# Recognizing a hydrophobic helix in an alpha/beta hydrolase fold protein

A helix rich in leucine, isoleucine and phenylalanine offers plenty of nonpolar surface to bury, but little to fix a partner's orientation. Most of its backbone hydrogen bonds are already satisfied, and one oily patch resembles the next. The N-terminal helix of an alpha/beta hydrolase fold protein from Haliscomenobacter, with lysines and arginines scattered among its hydrophobic residues, posed this problem to a 91-residue minibinder.

Target sequence: MRQFFRKLAIALVRLKINTIALISIKWAGRMALDIFRTPRKGRLREQDRTFLQGAQWETIHAEGLDIQTYLWEGTGPTILLAHGWESNSGRWRTFINVFRKKNYRIVALDAPGHGATSSNRFDAHWYALALKAVAEHFQPAFIVGHSAGGMALMYYLSEFKPAFVRGGVVIAAPCSLRRVLNNFNAVLHLSERAMQGMEIAINDQFGVPVDSFNLYDYAERNKTPGLMMYDACDEVASFAEGQKLAAIWKKSRFEGYNGLGHSMNNKAVAEEMGVFFEGVG

Starting binder: SLTESDRIFVRRGGELVQVFGQEDDPLHQELASHVKTILDAARFLKENGFEEFLKQFRKLVVAHASEFSPEERRAFGRYFERKIREYRARQ

Predicted complex (target, then binder):
Amino acid sequence: MRQFFRKLAIALVRLKINTIALISIKWAGRMALDIFRTPRKGRLREQDRTFLQGAQWETIHAEGLDIQTYLWEGTGPTILLAHGWESNSGRWRTFINVFRKKNYRIVALDAPGHGATSSNRFDAHWYALALKAVAEHFQPAFIVGHSAGGMALMYYLSEFKPAFVRGGVVIAAPCSLRRVLNNFNAVLHLSERAMQGMEIAINDQFGVPVDSFNLYDYAERNKTPGLMMYDACDEVASFAEGQKLAAIWKKSRFEGYNGLGHSMNNKAVAEEMGVFFEGVG
Amino acid sequence: SLTESDRIFVRRGGELVQVFGQEDDPLHQELASHVKTILDAARFLKENGFEEFLKQFRKLVVAHASEFSPEERRAFGRYFERKIREYRARQ
Repeated sequence: MRQFFRKLAIALVRLKINTIALISIKWAGRMALDIFRTPRKGRLREQDRTFLQGAQWETIHAEGLDIQTYLWEGTGPTILLAHGWESNSGRWRTFINVFRKKNYRIVALDAPGHGATSSNRFDAHWYALALKAVAEHFQPAFIVGHSAGGMALMYYLSEFKPAFVRGGVVIAAPCSLRRVLNNFNAVLHLSERAMQGMEIAINDQFGVPVDSFNLYDYAERNKTPGLMMYDACDEVASFAEGQKLAAIWKKSRFEGYNGLGHSMNNKAVAEEMGVFFEGVG
Repeated sequence: SLTESDRIFVRRGGELVQVFGQEDDPLHQELASHVKTILDAARFLKENGFEEFLKQFRKLVVAHASEFSPEERRAFGRYFERKIREYRARQ
């Protein structure tokens, strides 16, 4: 019954927004954008809290957020970890175990509207600004971003060019906001009118058109050494788009996987990152 | 908040079981809110909007029929017909 109600919620949301679009595309668009920006999960569960209690917890107040961070001390360079949509910093357990064995100092942050960070809303630009504030505080040598965290990382590296970052790792990041919207509508099947309204709402609220948030443009300006990690079976972040992005990001290396899926939550992935960190030095 | 007409019961083994409309369930609150907004929009589009809403709802139930029992399908069908009747009775 609970699974039925979740499926019904998607169908009713579609019907609601498509019906409202017959009255006002702007109203329908604002409703769609509100859903798009509202994570349905990603707050800390008991198992997440149990793992994260082993870290030093610190809140950084910036960008209208109380940003939750987690620190594992180490004698080596600092790695900053940025999770994706509807996740939290507990997802890094396998990676943190690998990196701690090599004495890295490790920081993770919870995105807007996720984990123990404030707000009920999220967007990738706001996440990039939160990432910037945390990076300025901890001065990481390496930053790893998964999915939406990878989008935030690419924006941060391109727009702020932090001198202290020696390398960036992008795991399964969608290469544009357009891709993310297409994925969103593959689930909801909103009408053409409703989607037009959503793009208007994005432009009205953020002052920029949808296509301006584009990782290809960021990669052209990005001089930070990079590792791009994508899986051929990933249906959220296109493998082919990741290859194209790596070709534009001149200082990057592309590492392809098969059968790991979108999460790429695997010990071998973490070990390859360690090789990359040592190589950039 | 939920009202009496937001509750759905089905018979299981000779017992009436509430399957929708529990006041402390956030998912039931969310679903009821969507229904209210759909019916408000349908009323704005005049009475033809109520008929089109019910037609679209029935298509949705058929498309997801494998996800719930025949009794649940009937109960949800009666629920929406009841909500439309309530909305038509308002000024």

All complexes described here were modeled, so both structures and binding outcomes are predictions rather than measurements. Each step made one swap in the parent sequence, meaning the best design up to that point.

## Binder helices 2 and 3 beside the target helix

The first step was H64F, which, per the model, probably lowered affinity for the target. His64, in binder helix 3, had no persistent partner on the target, and the Phe64 variant could not be placed reliably. The contacts did not explain the loss, and the swap was dropped.

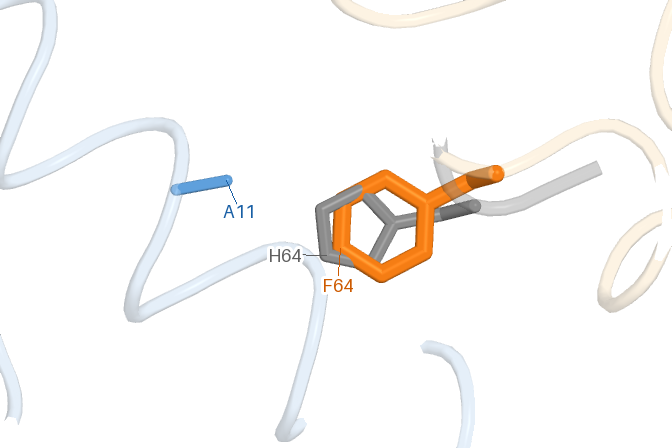
H64F overlaid on the parent's pose, with the old side chain in gray, the new one in orange and target Ala11 in blue. These views use one predicted model apiece and draw its polar contacts as dashes; the discussion ignores those that don't recur across predictions.

Once L45M was made, the binder was predicted to grip the target far more loosely than the parent sequence did. Leu45, in binder helix 2, had rested against target Ile23, whereas the methionine variant had no well-defined binding mode. A flexible, unbranched chain may have been a poor substitute for leucine in this particular setting.

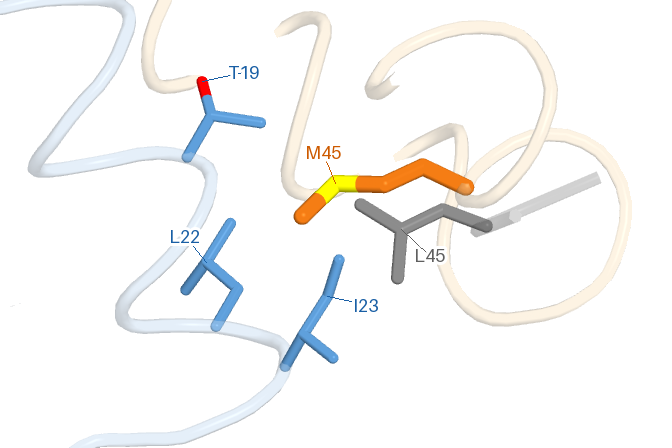
L45M beside target Thr19, Leu22 and Ile23.

The Q56R variant was expected to bind worse. Gln56, in binder helix 3, had lain against target Leu15, and with arginine the binder's placement became uncertain. Adding a bulky cation near an already basic helix was a plausible cause.

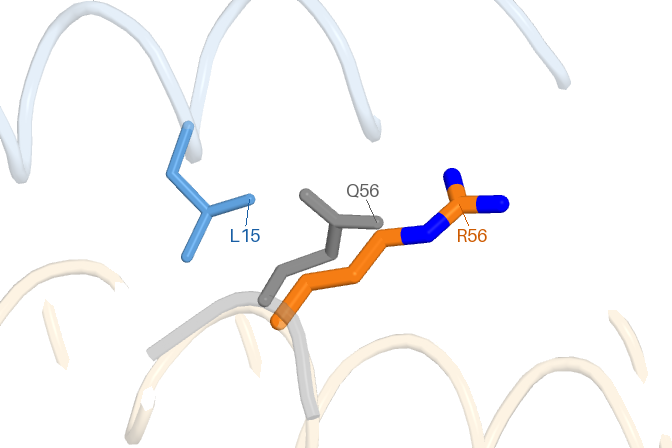
Q56R and target Leu15.

## The target's N-terminus and central turns

Carrying F20H, the modeled complex appeared much less stable than with the parent sequence. Phe20, on the binder's second strand, had made an aromatic contact with target Phe5, and no dependable arrangement emerged with histidine. The smaller, more polar imidazole presumably paid more to shed water and gained less from burial.

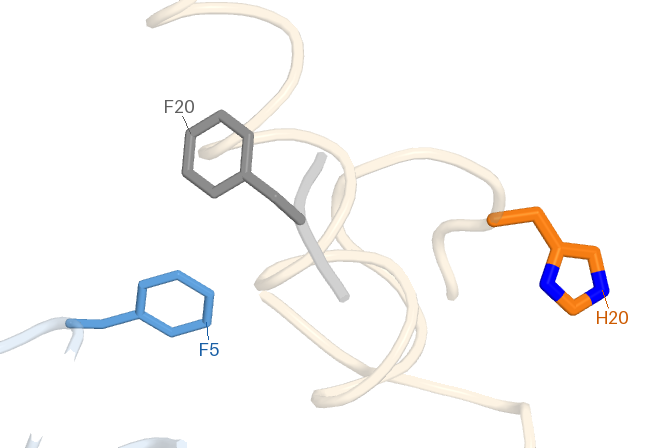
F20H superimposed on the parent's pose, next to target Phe5.

For H34M, the computed outcome was strongly negative for binding. His34, in binder helix 2, had touched target Leu12 and Val13 while hydrogen-bonding to target Lys16. Methionine offered nonpolar surface but little capacity for such a bond, which may be why the variant found no convincing position.

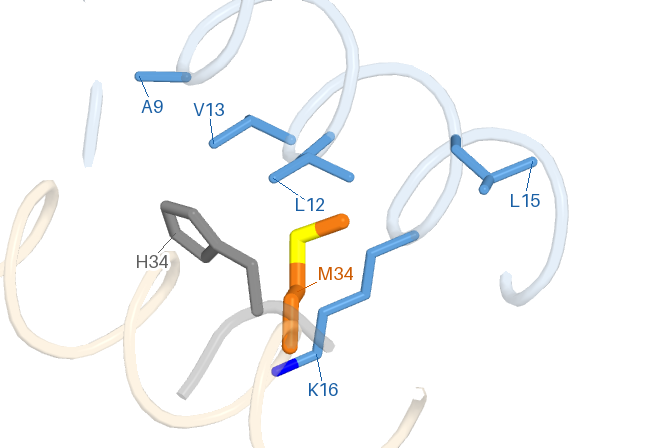
H34M among target Ala9, Leu12, Val13, Leu15 and Lys16.

With H34F introduced instead, binding was predicted to weaken sharply. Phenylalanine preserved a flat ring at binder position 34, yet the complex was again ill defined. Together, these swaps suggested that neither hydrophobicity nor aromaticity sufficed, and that histidine's polar link to target Lys16 mattered.

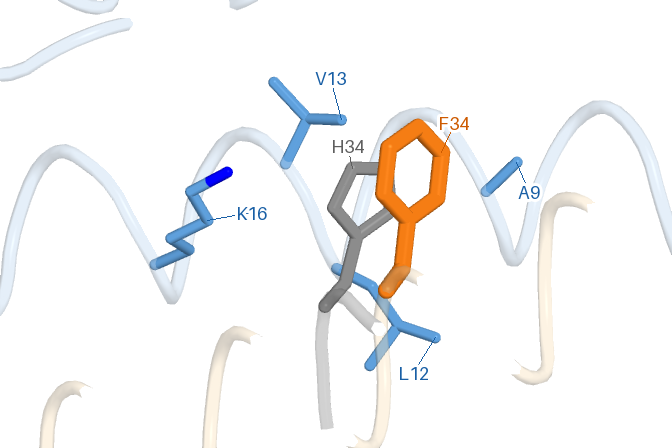
H34F with target Ala9, Leu12, Val13 and Lys16.

According to the model, E72S probably lowered affinity a great deal. Glu72, in binder helix 4, had leaned on target Met1, while the serine variant could not be positioned with confidence. Serine gave up both reach and negative charge, either of which might have counted beside a basic helix. The starting design was therefore still the parent sequence.

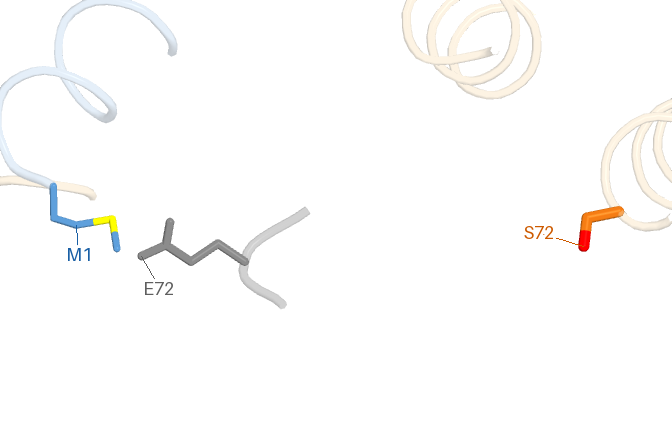
E72S laid over the parent's pose, near target Met1.

## The C-terminal end of the target helix

After F53K, the binder was expected to hold the target far more tightly than the parent sequence did. Phe53, in binder helix 3, had contacted target Leu15. Lys53 instead lay along target Leu22 and hydrogen-bonded to its backbone. Lysine suits the end of a helix, since its methylenes can cover a hydrophobic side chain while its amine reaches an exposed carbonyl.

The whole binder also shifted. Its His34, Val35 and Gln56 gained packing against target Lys16, Leu12 and Leu22, respectively. In exchange, binder Asp25 lost its salt bridge to target Arg2, binder Leu27 left that same arginine, and binder His28 parted from target Phe5. The benefit may thus have come from the new alignment as much as from the lysine. F53K was carried forward.

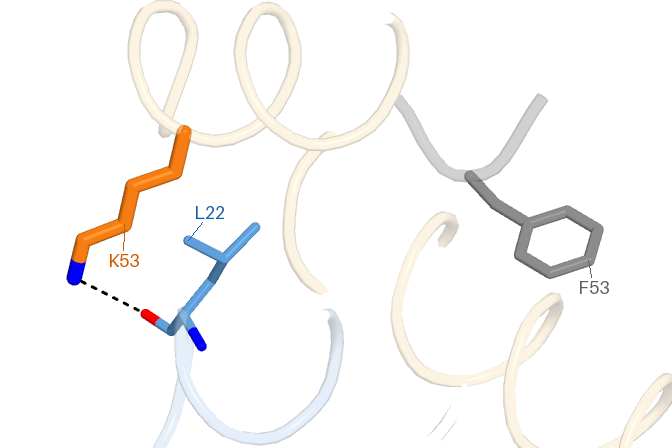
F53K at target Leu22, with the previous binder overlaid on the new pose.

The L45T variant of this new parent sequence bound far worse in the prediction. Binder Leu45 had covered target Ile23, but the shorter, more polar threonine met target Leu22. The binder moved, recovering its earlier contacts with target Arg2 and Phe5, while its Lys53 let go of target Leu22 and its His34 lost packing against target Lys16. This partial reversion suggested that reaching target Ile23 helped maintain the new alignment. Leucine was retained.

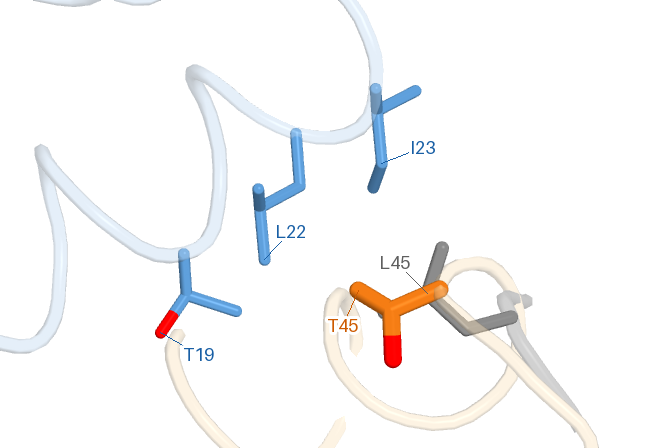
L45T near target Thr19, Leu22 and Ile23.

With Q56M, the computed complex appeared about as stable as before. Glutamine and methionine at binder position 56 both sat against target Leu22, so the amide seemed dispensable when a neutral chain of similar length replaced it. The swap was not adopted.

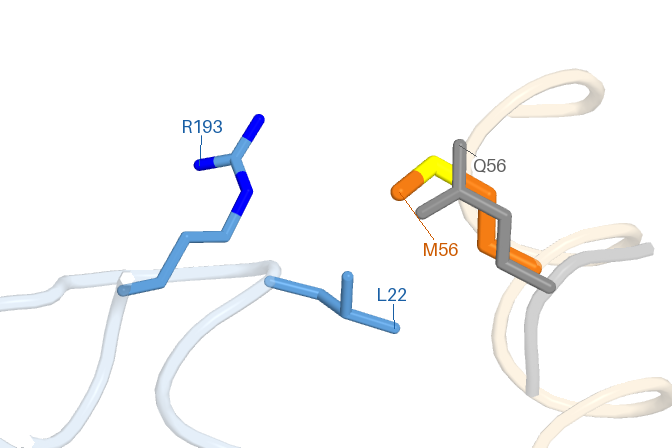
Q56M with target Leu22 and Arg193.

Computed against the parent sequence, K53S was essentially flat for binding. Serine only grazed target Leu22 and lacked lysine's hydrogen bond, although binder Leu45 picked up target Leu22 and binder Ala75 met target Phe4. Since such different polar residues served about equally, the earlier gain probably owed more to removing phenylalanine than to that bond. Lys53 stayed in the binder.

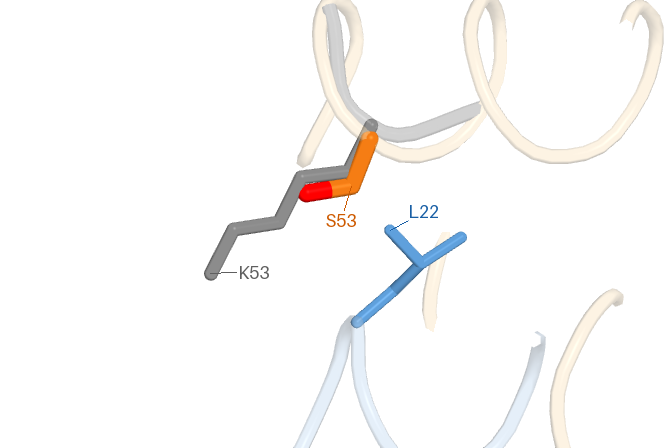
K53S beside target Leu22.

## The binder's periphery

With Q22I in the binder, predicted binding stayed about the same. Neither glutamine nor isoleucine at this loop position engaged the target consistently, so the added hydrophobic surface apparently had nothing to cover.

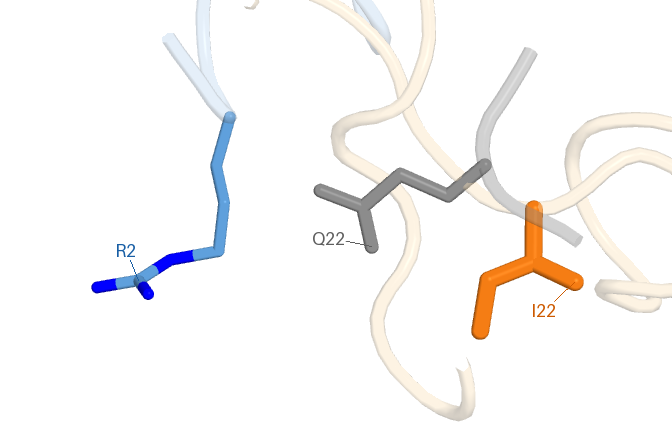
Q22I shown with target Arg2.

Per the model, Y87H probably left affinity about where it was. This position in binder helix 4 made no lasting contact with the target through either ring. Neither peripheral swap was kept.

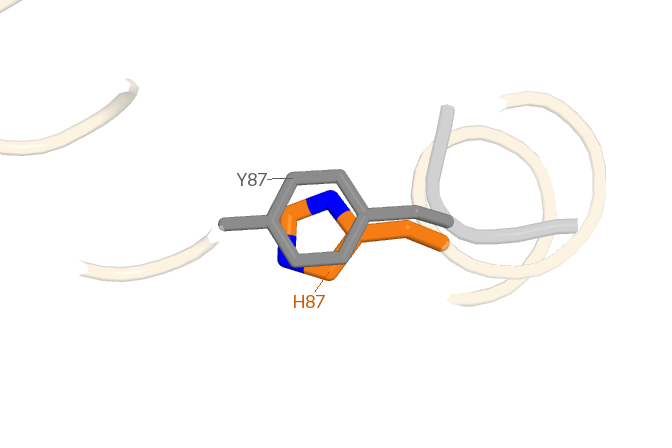
Y87H, with no target residue near enough to be drawn.

## The middle of the target's hydrophobic face

Once L31K was made, the modeled grip was far looser than that of the parent sequence. Leu31, in binder helix 2, had nestled among target Leu8, Ala9 and Leu12, and the lysine variant yielded no trustworthy complex. Those nonpolar side chains could not replace the water around an ammonium group, making buried charge the likely penalty. The swap was discarded.

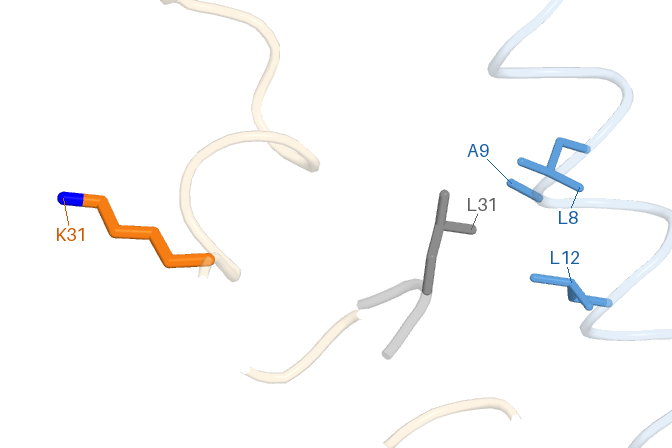
L31K placed on the parent's pose, against target Leu8, Ala9 and Leu12.

The H64F variant, now built on the F53K background, was predicted to bind better. In this parent sequence, binder His64 touched target Arg14 and Leu15. Phe64 settled among target Leu8, Ala11, Leu12 and Leu15, a continuous nonpolar patch across successive helical turns that suited a phenyl ring. The binder shifted again, and its Val61 lost contact with target Leu15.

The same swap had been unfavorable in the starting design, where binder position 64 lacked a partner. F53K had apparently brought it within reach of a surface worth burying. F53K/H64F became the parent sequence.

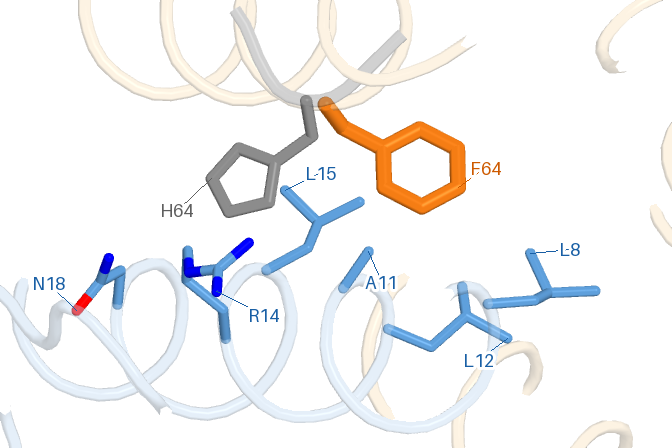
H64F among target Leu8, Ala11, Leu12, Arg14, Leu15 and Asn18.

## The edge at target Leu22 and Ile23

Carrying L45M, the modeled complex appeared about as stable as with this parent sequence. Binder Met45 kept leucine's contact with target Ile23 and added target Leu22, without a net benefit, so it was not retained. Its heavy cost in the starting design had disappeared, perhaps because the realigned interface could better accommodate a flexible chain.

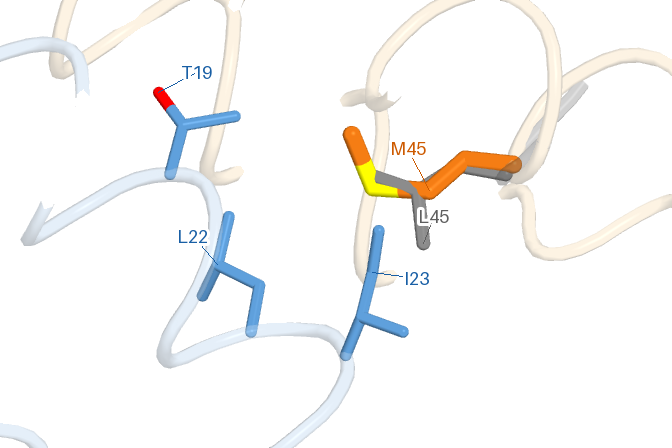
L45M in the F53K/H64F binder, with target Thr19, Leu22 and Ile23.

## The interface as a whole

The best design was F53K/H64F, predicted to bind far better than the starting binder and with a confidently modeled interface.

Final binder: SLTESDRIFVRRGGELVQVFGQEDDPLHQELASHVKTILDAARFLKENGFEEKLKQFRKLVVAFASEFSPEERRAFGRYFERKIREYRARQ

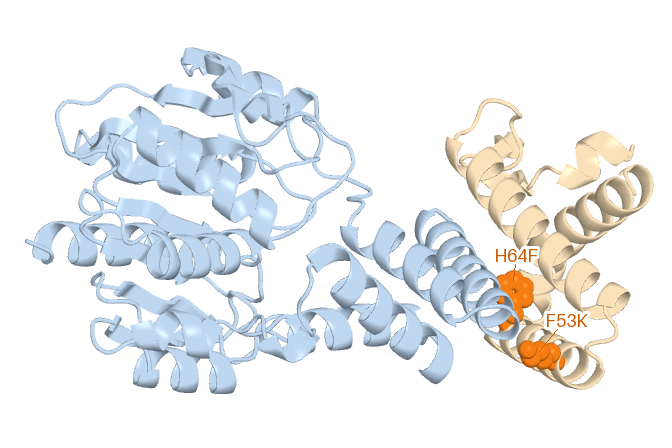
The final complex, with the target in pale blue, the binder in pale orange and the F53K/H64F side chains as orange spheres.

The predictions favored a long nonpolar lining for the target helix. Binder Phe20 covered target Phe5, binder Leu31 and Phe64 shared the patch around target Leu8 and Leu12, and binder Leu45 reached target Ile23. Binder Ile38, Phe68, Phe76 and Phe80 extended this lining but were never varied.

Polar residues bordered it. Binder His34 hydrogen-bonded to target Lys16, while binder Glu72, Glu67 and Glu30 formed salt bridges with target Lys7, Arg14 and Arg40, respectively. Of these acids, only Glu72 was tested, and only in the starting design.

On the binder, the predictions thus favored lysine or serine over phenylalanine at position 53, phenylalanine at 64 once F53K was present, and a hydrophobic chain of leucine's reach at 45. They disfavored lysine at 31 and threonine at 45, as well as, in the starting design, histidine at 20, nonpolar replacements at 34, methionine at 45, arginine at 56 and serine at 72. Added hydrophobic surface appeared to help only where the binder's alignment set it against a matching patch.